User: My target is a protein from Photorhabdus luminescens subsp. laumondii TTO1, possibly a single domain of it. Where does my 70-residue minibinder sit on it?

Target: MKLISLIKPIKVNYFGIELSVPFWTKFIATESKGIVLAWNKRPSQINDNWFSELPSSQYEIVALVTLDGTDWKETLVEI

Starting binder: NNNPYGLSEDEMRRVRRMVDRALDAAGDEREAKVRAANRVMRRITRRFGHRGYRLAKDVIYARLAALLNQ

The two are predicted to dock like this:
């Protein structure tokens, strides 16, 4: 067995925080309780959460933060 | 009715148990707990949809926040 390549996380700046996110990440969003999620598809605001109902959607928890007055609805960033 | 999540009591017990089992089975390292949380979140979302996603995140937040205070 021989290695071709490692599939490694990528580093991004998100509201001044350096995050390590999965390589497939296209969007990052933060929920009102401070859970930061990486998404492969654009999530929408559904009730009090960021969520995508698309069958191919992937997400991952990548950080916990304090919002410190930031409106969670304004935290969606496209990579 | 058991809401704010829109799940039955049996469904809520199932979601909480799935999260607790996954995190208890993981090793003590923070990254192992986060990986287990992400795996069980995907399983819960597949089975219970958005409603399960909402409850599972609240349970996972409580468990992970306790780890961050150490």

Expert: The site is mostly strands, with hydrophobic target residues such as Ile35, Trp39, Phe51, Tyr59 and Ile61, plus the charged Glu31 and, on a loop, Lys33. Binder helices 2 and 3 lie against it. All structures and outcomes here are computational predictions about the interface, not measurements.

User: Each mutant is made from the best design so far, the incumbent. On binder helix 3, Lys57 forms a salt bridge with target Glu31, and both Lys57 and Tyr61 rest on target Ile35. Is K57S with Y61E favourable or unfavourable?

Expert: Neither; it is predicted to be neutral, so the start stays. Binder Ser57 hydrogen-bonds to target Lys33, and Glu61 lies against target Lys33 and Ile35, perhaps offsetting the lost salt bridge.

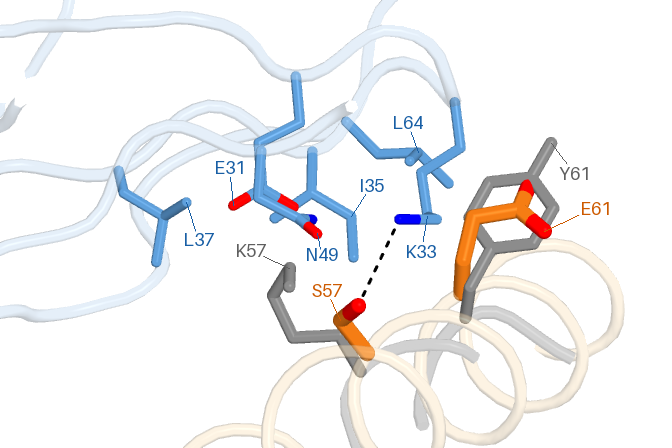
K57S and Y61E near target Glu31, Lys33 and Ile35, with old side chains gray, new ones orange and target residues blue. In every panel, a dashed line is a polar contact in that particular model; a bond that most other predictions lack is treated as absent in the text.

User: Binder Tyr53, on helix 3, nestles among target Trp39, Phe51 and Tyr59 and hydrogen-bonds to target Glu31. Its neighbour Arg54 hydrogen-bonds to target Asn49. Does Y53I with R54P bind more strongly or more weakly?

Expert: More weakly, by prediction. No reliable pose emerges, though losing the ring and putting proline in a helix are both plausible causes.

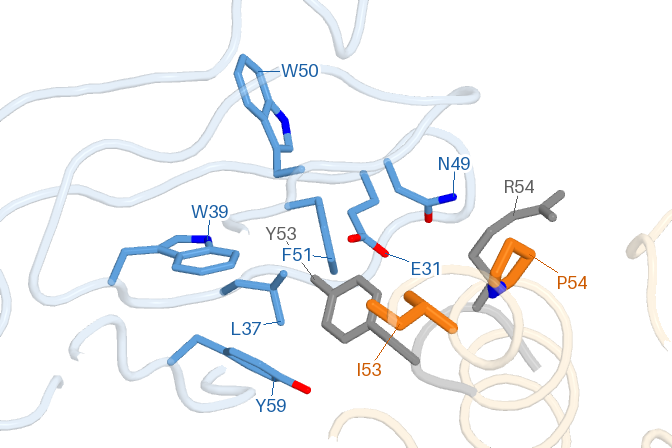
Y53I and R54P near target Trp39, Asn49, Phe51 and Tyr59.

User: R54A with K57I replaces the partners of target Asn49 and Glu31. Does it gain or lose affinity?

Expert: It gains a great deal of predicted affinity and becomes the incumbent. Binder Ile57 contacts target Glu31, Ile35 and now Leu37, while Ala54 only grazes target Asn49. Hydrophobic burial probably outweighs the lost polar bonds, though neither mutation is tested alone.

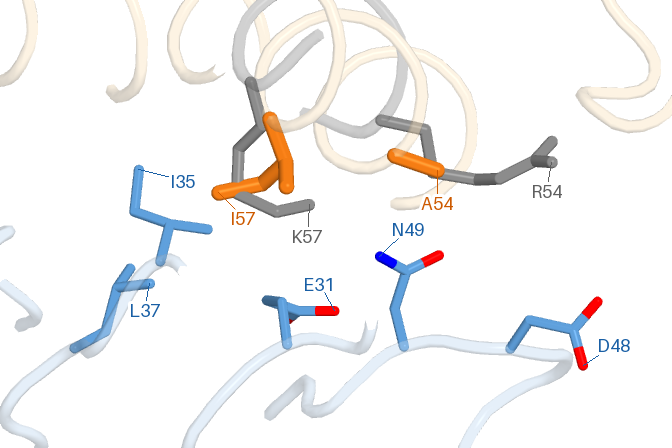
R54A and K57I near target Glu31, Ile35, Leu37 and Asn49.

User: On helix 2, binder Asn38 meets target Glu60 and Ile61, hydrogen-bonding to the latter's backbone. Binder Tyr61 now bonds to the backbone of target Lys33. How does N38Y with Y61E compare with the incumbent?

Expert: It falls far short in computed affinity, with no dependable pose. Y61E appeared in a neutral mutant earlier, so suspicion falls on the bulky tyrosine replacing a backbone-binding asparagine.

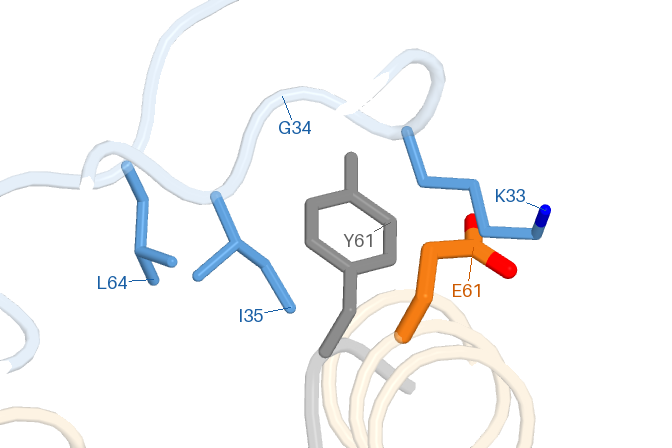
Y61E near target Lys33, Ile35 and Leu64.

User: Binder Ile57 covers target Ile35 and Leu37, and Tyr61 leans on target Lys33. Does I57T with Y61D make a better or worse binder?

Expert: A worse one, as modelled. Binder Asp61 still meets target Lys33, but Thr57 only skims target Ile35 and Asn49, suggesting that threonine is too small and polar here.

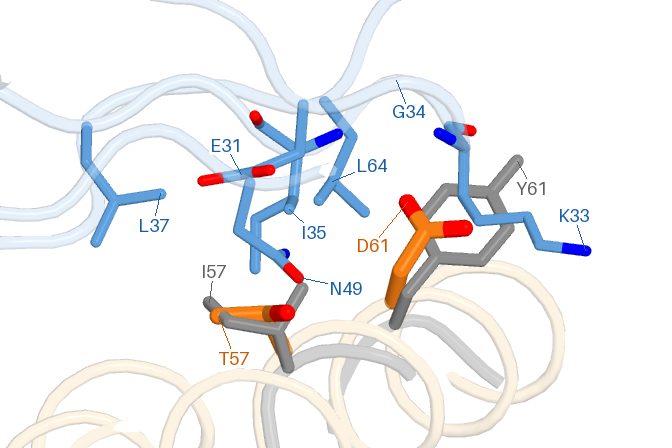
I57T and Y61D near target Lys33, Ile35 and Leu37.

User: Binder Met41, on helix 2, lies against target Tyr59, while Ala65, on helix 3, hardly reaches target Leu64. Is M41Y with A65G favourable?

Expert: It is predicted to be strongly unfavourable. Binder Tyr41 touches target Leu37, Tyr59 and Ile61, but binder Thr45 loses its hydrogen bond to that Tyr59. The ring may crowd the interface, and glycine may loosen the helix.

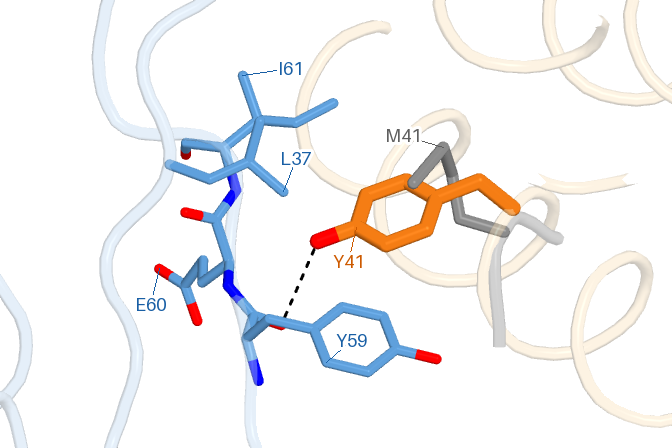
M41Y near target Leu37, Tyr59 and Ile61.

User: Y61T with A65I changes the tyrosine on target Lys33 and the alanine near target Leu64. Stronger or weaker?

Expert: Stronger in the prediction, so both mutations carry forward. Binder Thr61 contacts target Lys33 and Ile35, and binder Asp58 gains a salt bridge to that lysine. Ile65 only brushes target Leu64. The compact threonine may let the charges pair.

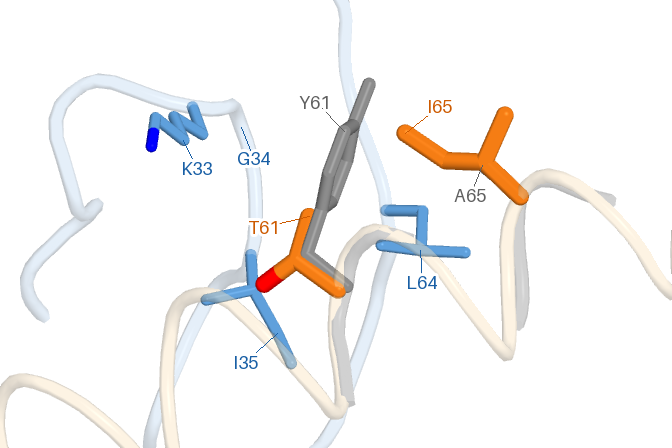
Y61T and A65I near target Lys33, Ile35 and Leu64.

User: Binder Ile57 sits on target Glu31, Ile35 and Leu37, while nearby Ile60 grazes target Ile35 and Ile61. Does I57Y with I60L gain or lose affinity?

Expert: It loses predicted affinity heavily. Binder Tyr57 trades target Leu37 for Lys33, Leu60 makes little contact, and binder Met41, Arg42 and Tyr53 each lose some packing. The ring probably fits poorly in isoleucine's space.

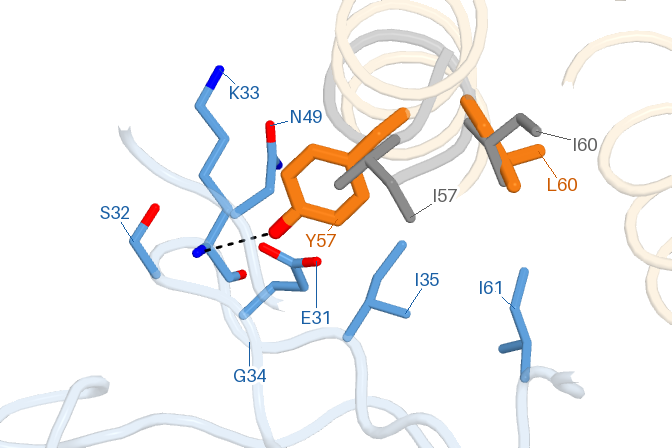
I57Y and I60L near target Glu31, Lys33, Ile35 and Ile61.

User: Binder Ala37, on helix 2, scarcely meets target Ile61, and Ile65 scarcely meets target Leu64. How does A37W with I65L compare?

Expert: It is computed to fall far below the incumbent. Both new side chains engage those partners, but binder Asn38 and Met41 lose their packing against target Ile61, as does Ile57 against target Ile35. Tryptophan may wedge the surfaces apart.

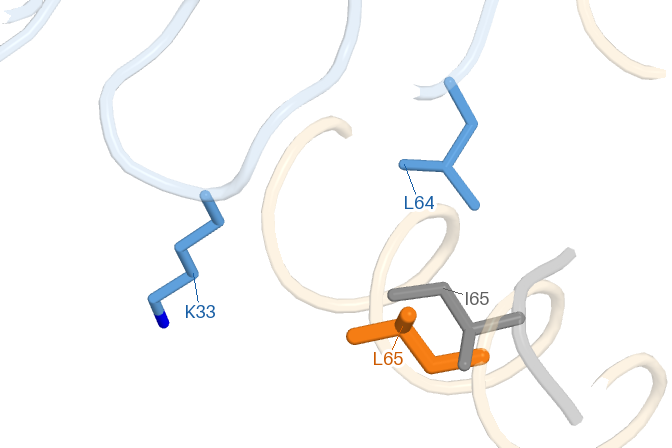
I65L near target Lys33 and Leu64.

User: The binder's own Glu31, on helix 2, has no lasting target contact, and Ile65 skims target Leu64. Is E31A with I65T better or worse?

Expert: Neither; predicted binding is comparable, and the incumbent stays. Binder Ala31 and Thr65 make just as little contact, which probably explains the tolerance.

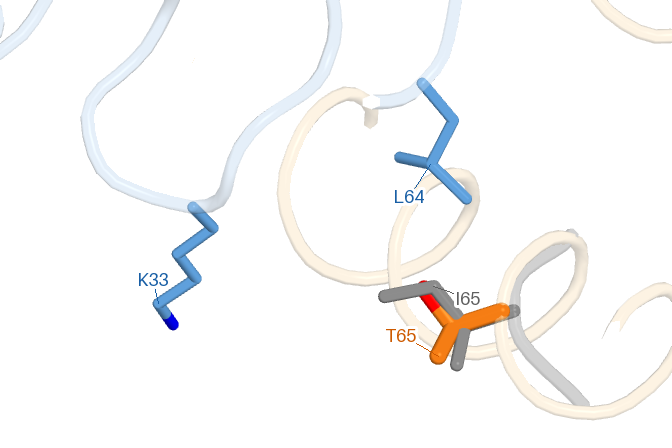
I65T near target Lys33 and Leu64.

User: On helix 3, binder His50 rests on target Ile46 and Phe51, and Ala54 brushes target Asn49. Is H50W with A54Q favourable or unfavourable?

Expert: Unfavourable, by prediction. Binder Trp50 additionally reaches target Asn47, and Gln54 hydrogen-bonds to target Asn49 and the Ile46 backbone. These added contacts do not explain the decline.

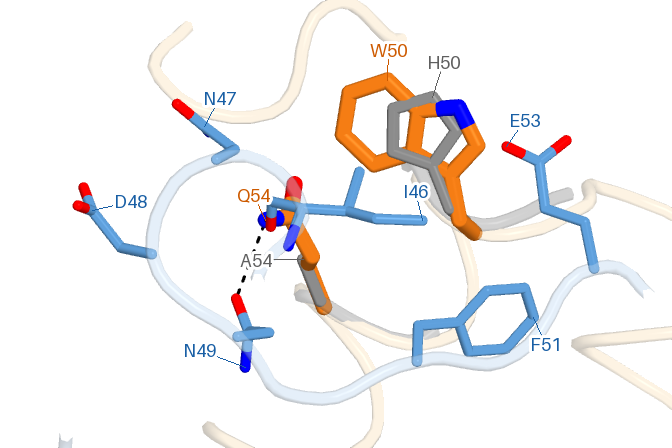
H50W and A54Q near target Ile46, Asn47, Asn49 and Phe51.

User: Binder Asp58, on helix 3, pairs with target Lys33, and Thr61 touches target Lys33 and Ile35. Is D58Y with T61I stronger or weaker?

Expert: Much weaker, as modelled. The new isoleucine extends to target Leu64, but binder Tyr58 hardly meets target Lys33, and helix 2 loses some packing. Removing the salt bridge is a likely contributor.

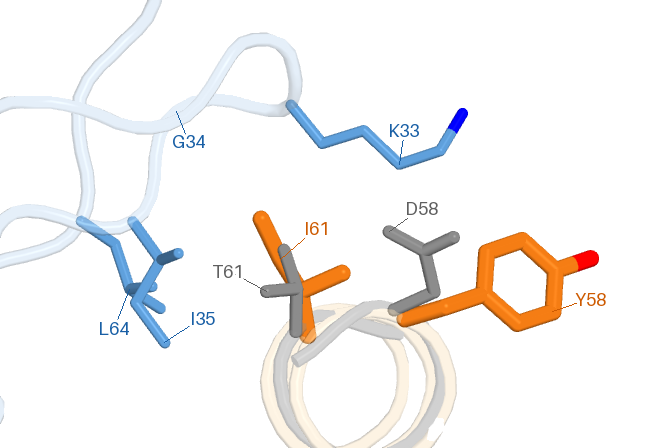
D58Y and T61I near target Lys33, Ile35 and Leu64.

User: Binder Ala54 and Ile65 lightly touch target Asn49 and Leu64, respectively. Does A54K with I65R gain or lose affinity?

Expert: Neither; expected affinity is about the same, so the incumbent remains. Binder Lys54 hydrogen-bonds to the target backbone at Asn47, and Arg65 does so at Lys33 and Val65. The cost of desolvating and ordering long side chains may cancel the benefit.

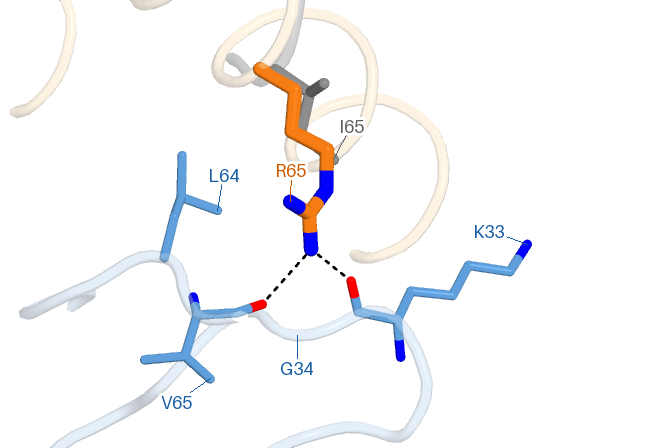
I65R near target Lys33, Leu64 and Val65.

User: Binder Arg42, on helix 2, contacts target Tyr59. Binder Tyr53 meets target Leu37, Trp39, Phe51 and Tyr59, and hydrogen-bonds to target Glu31 and the Trp50 backbone. How does R42M with Y53L compare?

Expert: It falls short of the incumbent's predicted affinity. Binder Met42 stays on target Tyr59, but Leu53 keeps only target Phe51 and Tyr59, and binder Ile57 and Thr61 lose packing. Leucine probably cannot replace tyrosine's ring and hydroxyl.

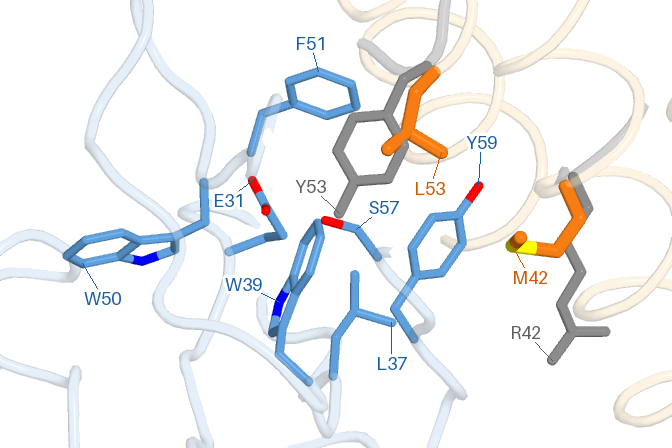
R42M and Y53L near target Trp39, Phe51 and Tyr59.

User: I57R with D58N replaces the isoleucine on target Ile35 and Leu37 and the aspartate paired with target Lys33. Better or worse?

Expert: Far worse, in the prediction. Binder Arg57 forms a salt bridge with target Glu31 but leaves target Ile35, and Asn58 has no stable contact. The new charge pair apparently cannot repay those losses.

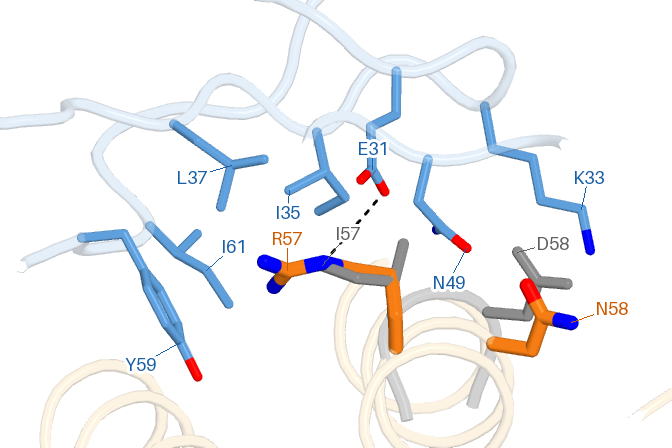
I57R and D58N near target Glu31, Lys33, Ile35 and Leu37.

User: I57S with L68G changes that same isoleucine and a helix 3 leucine that meets target Leu64. Favourable or unfavourable?

Expert: Unfavourable, as computed. Binder Ser57 merely grazes target Glu31, Ile35 and Asn49, and Gly68 loses contact, although binder Ile65 settles on target Leu64. Both mutations remove hydrophobic surface, so either could be responsible.

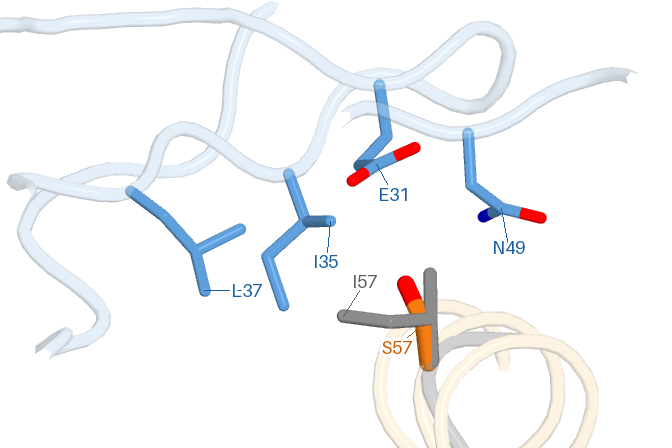
I57S near target Glu31, Ile35 and Leu37.

User: R42M with Y53R changes the arginine on target Tyr59 and the tyrosine among the target's aromatic rings. Stronger or weaker?

Expert: Predicted binding is much weaker. Binder Met42 still meets target Tyr59. Binder Arg53 pairs with target Glu31 and touches Trp39 and Phe51, but leaves target Leu37 and Tyr59. Since the Y53L mutant also carries R42M, arginine appears to suit this spot less than leucine, perhaps because burying charge is costly.

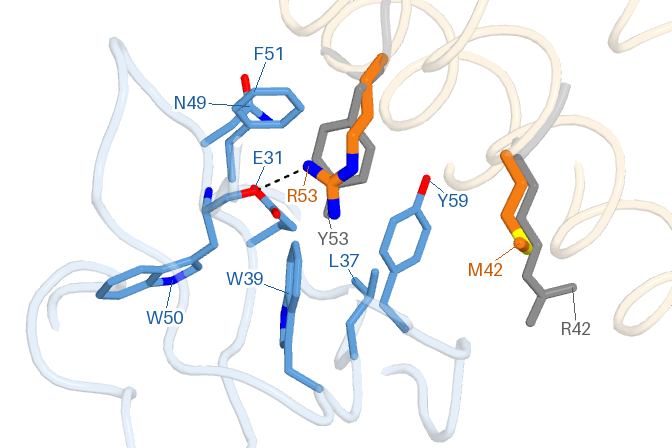
R42M and Y53R near target Glu31, Trp39, Phe51 and Tyr59.

User: Binder Met41 lies against target Tyr59 and Ile61, and Ala54 skims target Asn49. Does M41L with A54G gain or lose affinity?

Expert: It gains predicted affinity and becomes the incumbent. Binder Leu41 touches only target Tyr59, Gly54 still skims target Asn49, and Ile65 now rests on target Leu64. The contacts do not clearly explain the gain, though leucine may cost less to order than flexible methionine.

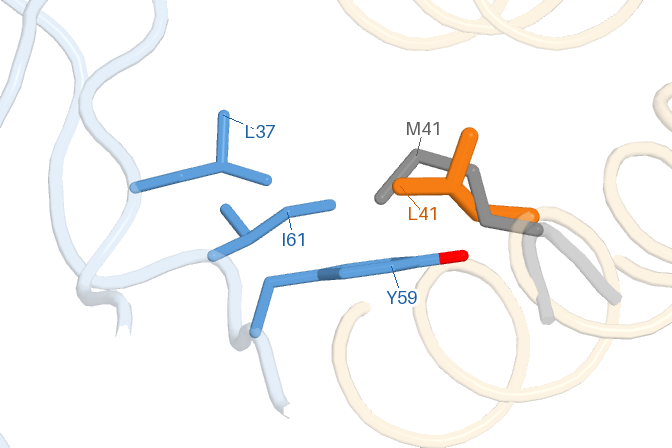
M41L near target Leu37, Tyr59 and Ile61.

User: Which design is best overall, and what does this target want?

Expert: The best carries M41L, A54G (following R54A), K57I, Y61T and A65I, and is predicted to bind far better than the start.

Final binder: NNNPYGLSEDEMRRVRRMVDRALDAAGDEREAKVRAANRVLRRITRRFGHRGYGLAIDVITARLIALLNQ

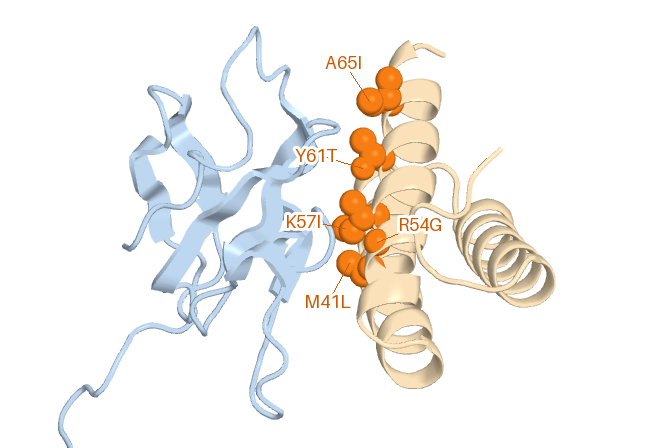
The final complex, with the target pale blue, the binder pale orange and side chains that differ from the start as orange spheres.

Because the mutations come in pairs, preferences at single positions are inferences. On binder helix 3, the predictions favour tyrosine at 53 against target Trp39, Phe51 and Tyr59, and a branched hydrophobic isoleucine at 57 over target Ile35 and Leu37. They also favour acidic Asp58 and compact Thr61 beside target Lys33, with His50 retained against target Ile46 and Phe51. Binder positions 54 and 65 are more permissive.

On binder helix 2, they favour Asn38 bonding to the backbone of target Ile61, and a medium-sized leucine at 41, which joins binder Arg42 and Thr45 around target Tyr59.

They argue against large aromatics at binder positions 37, 38, 41, 57 and 58, small polar residues at 57, and proline within helix 3. They also disfavour giving up hydrophobic packing at 53 or 57 for a salt bridge with target Glu31.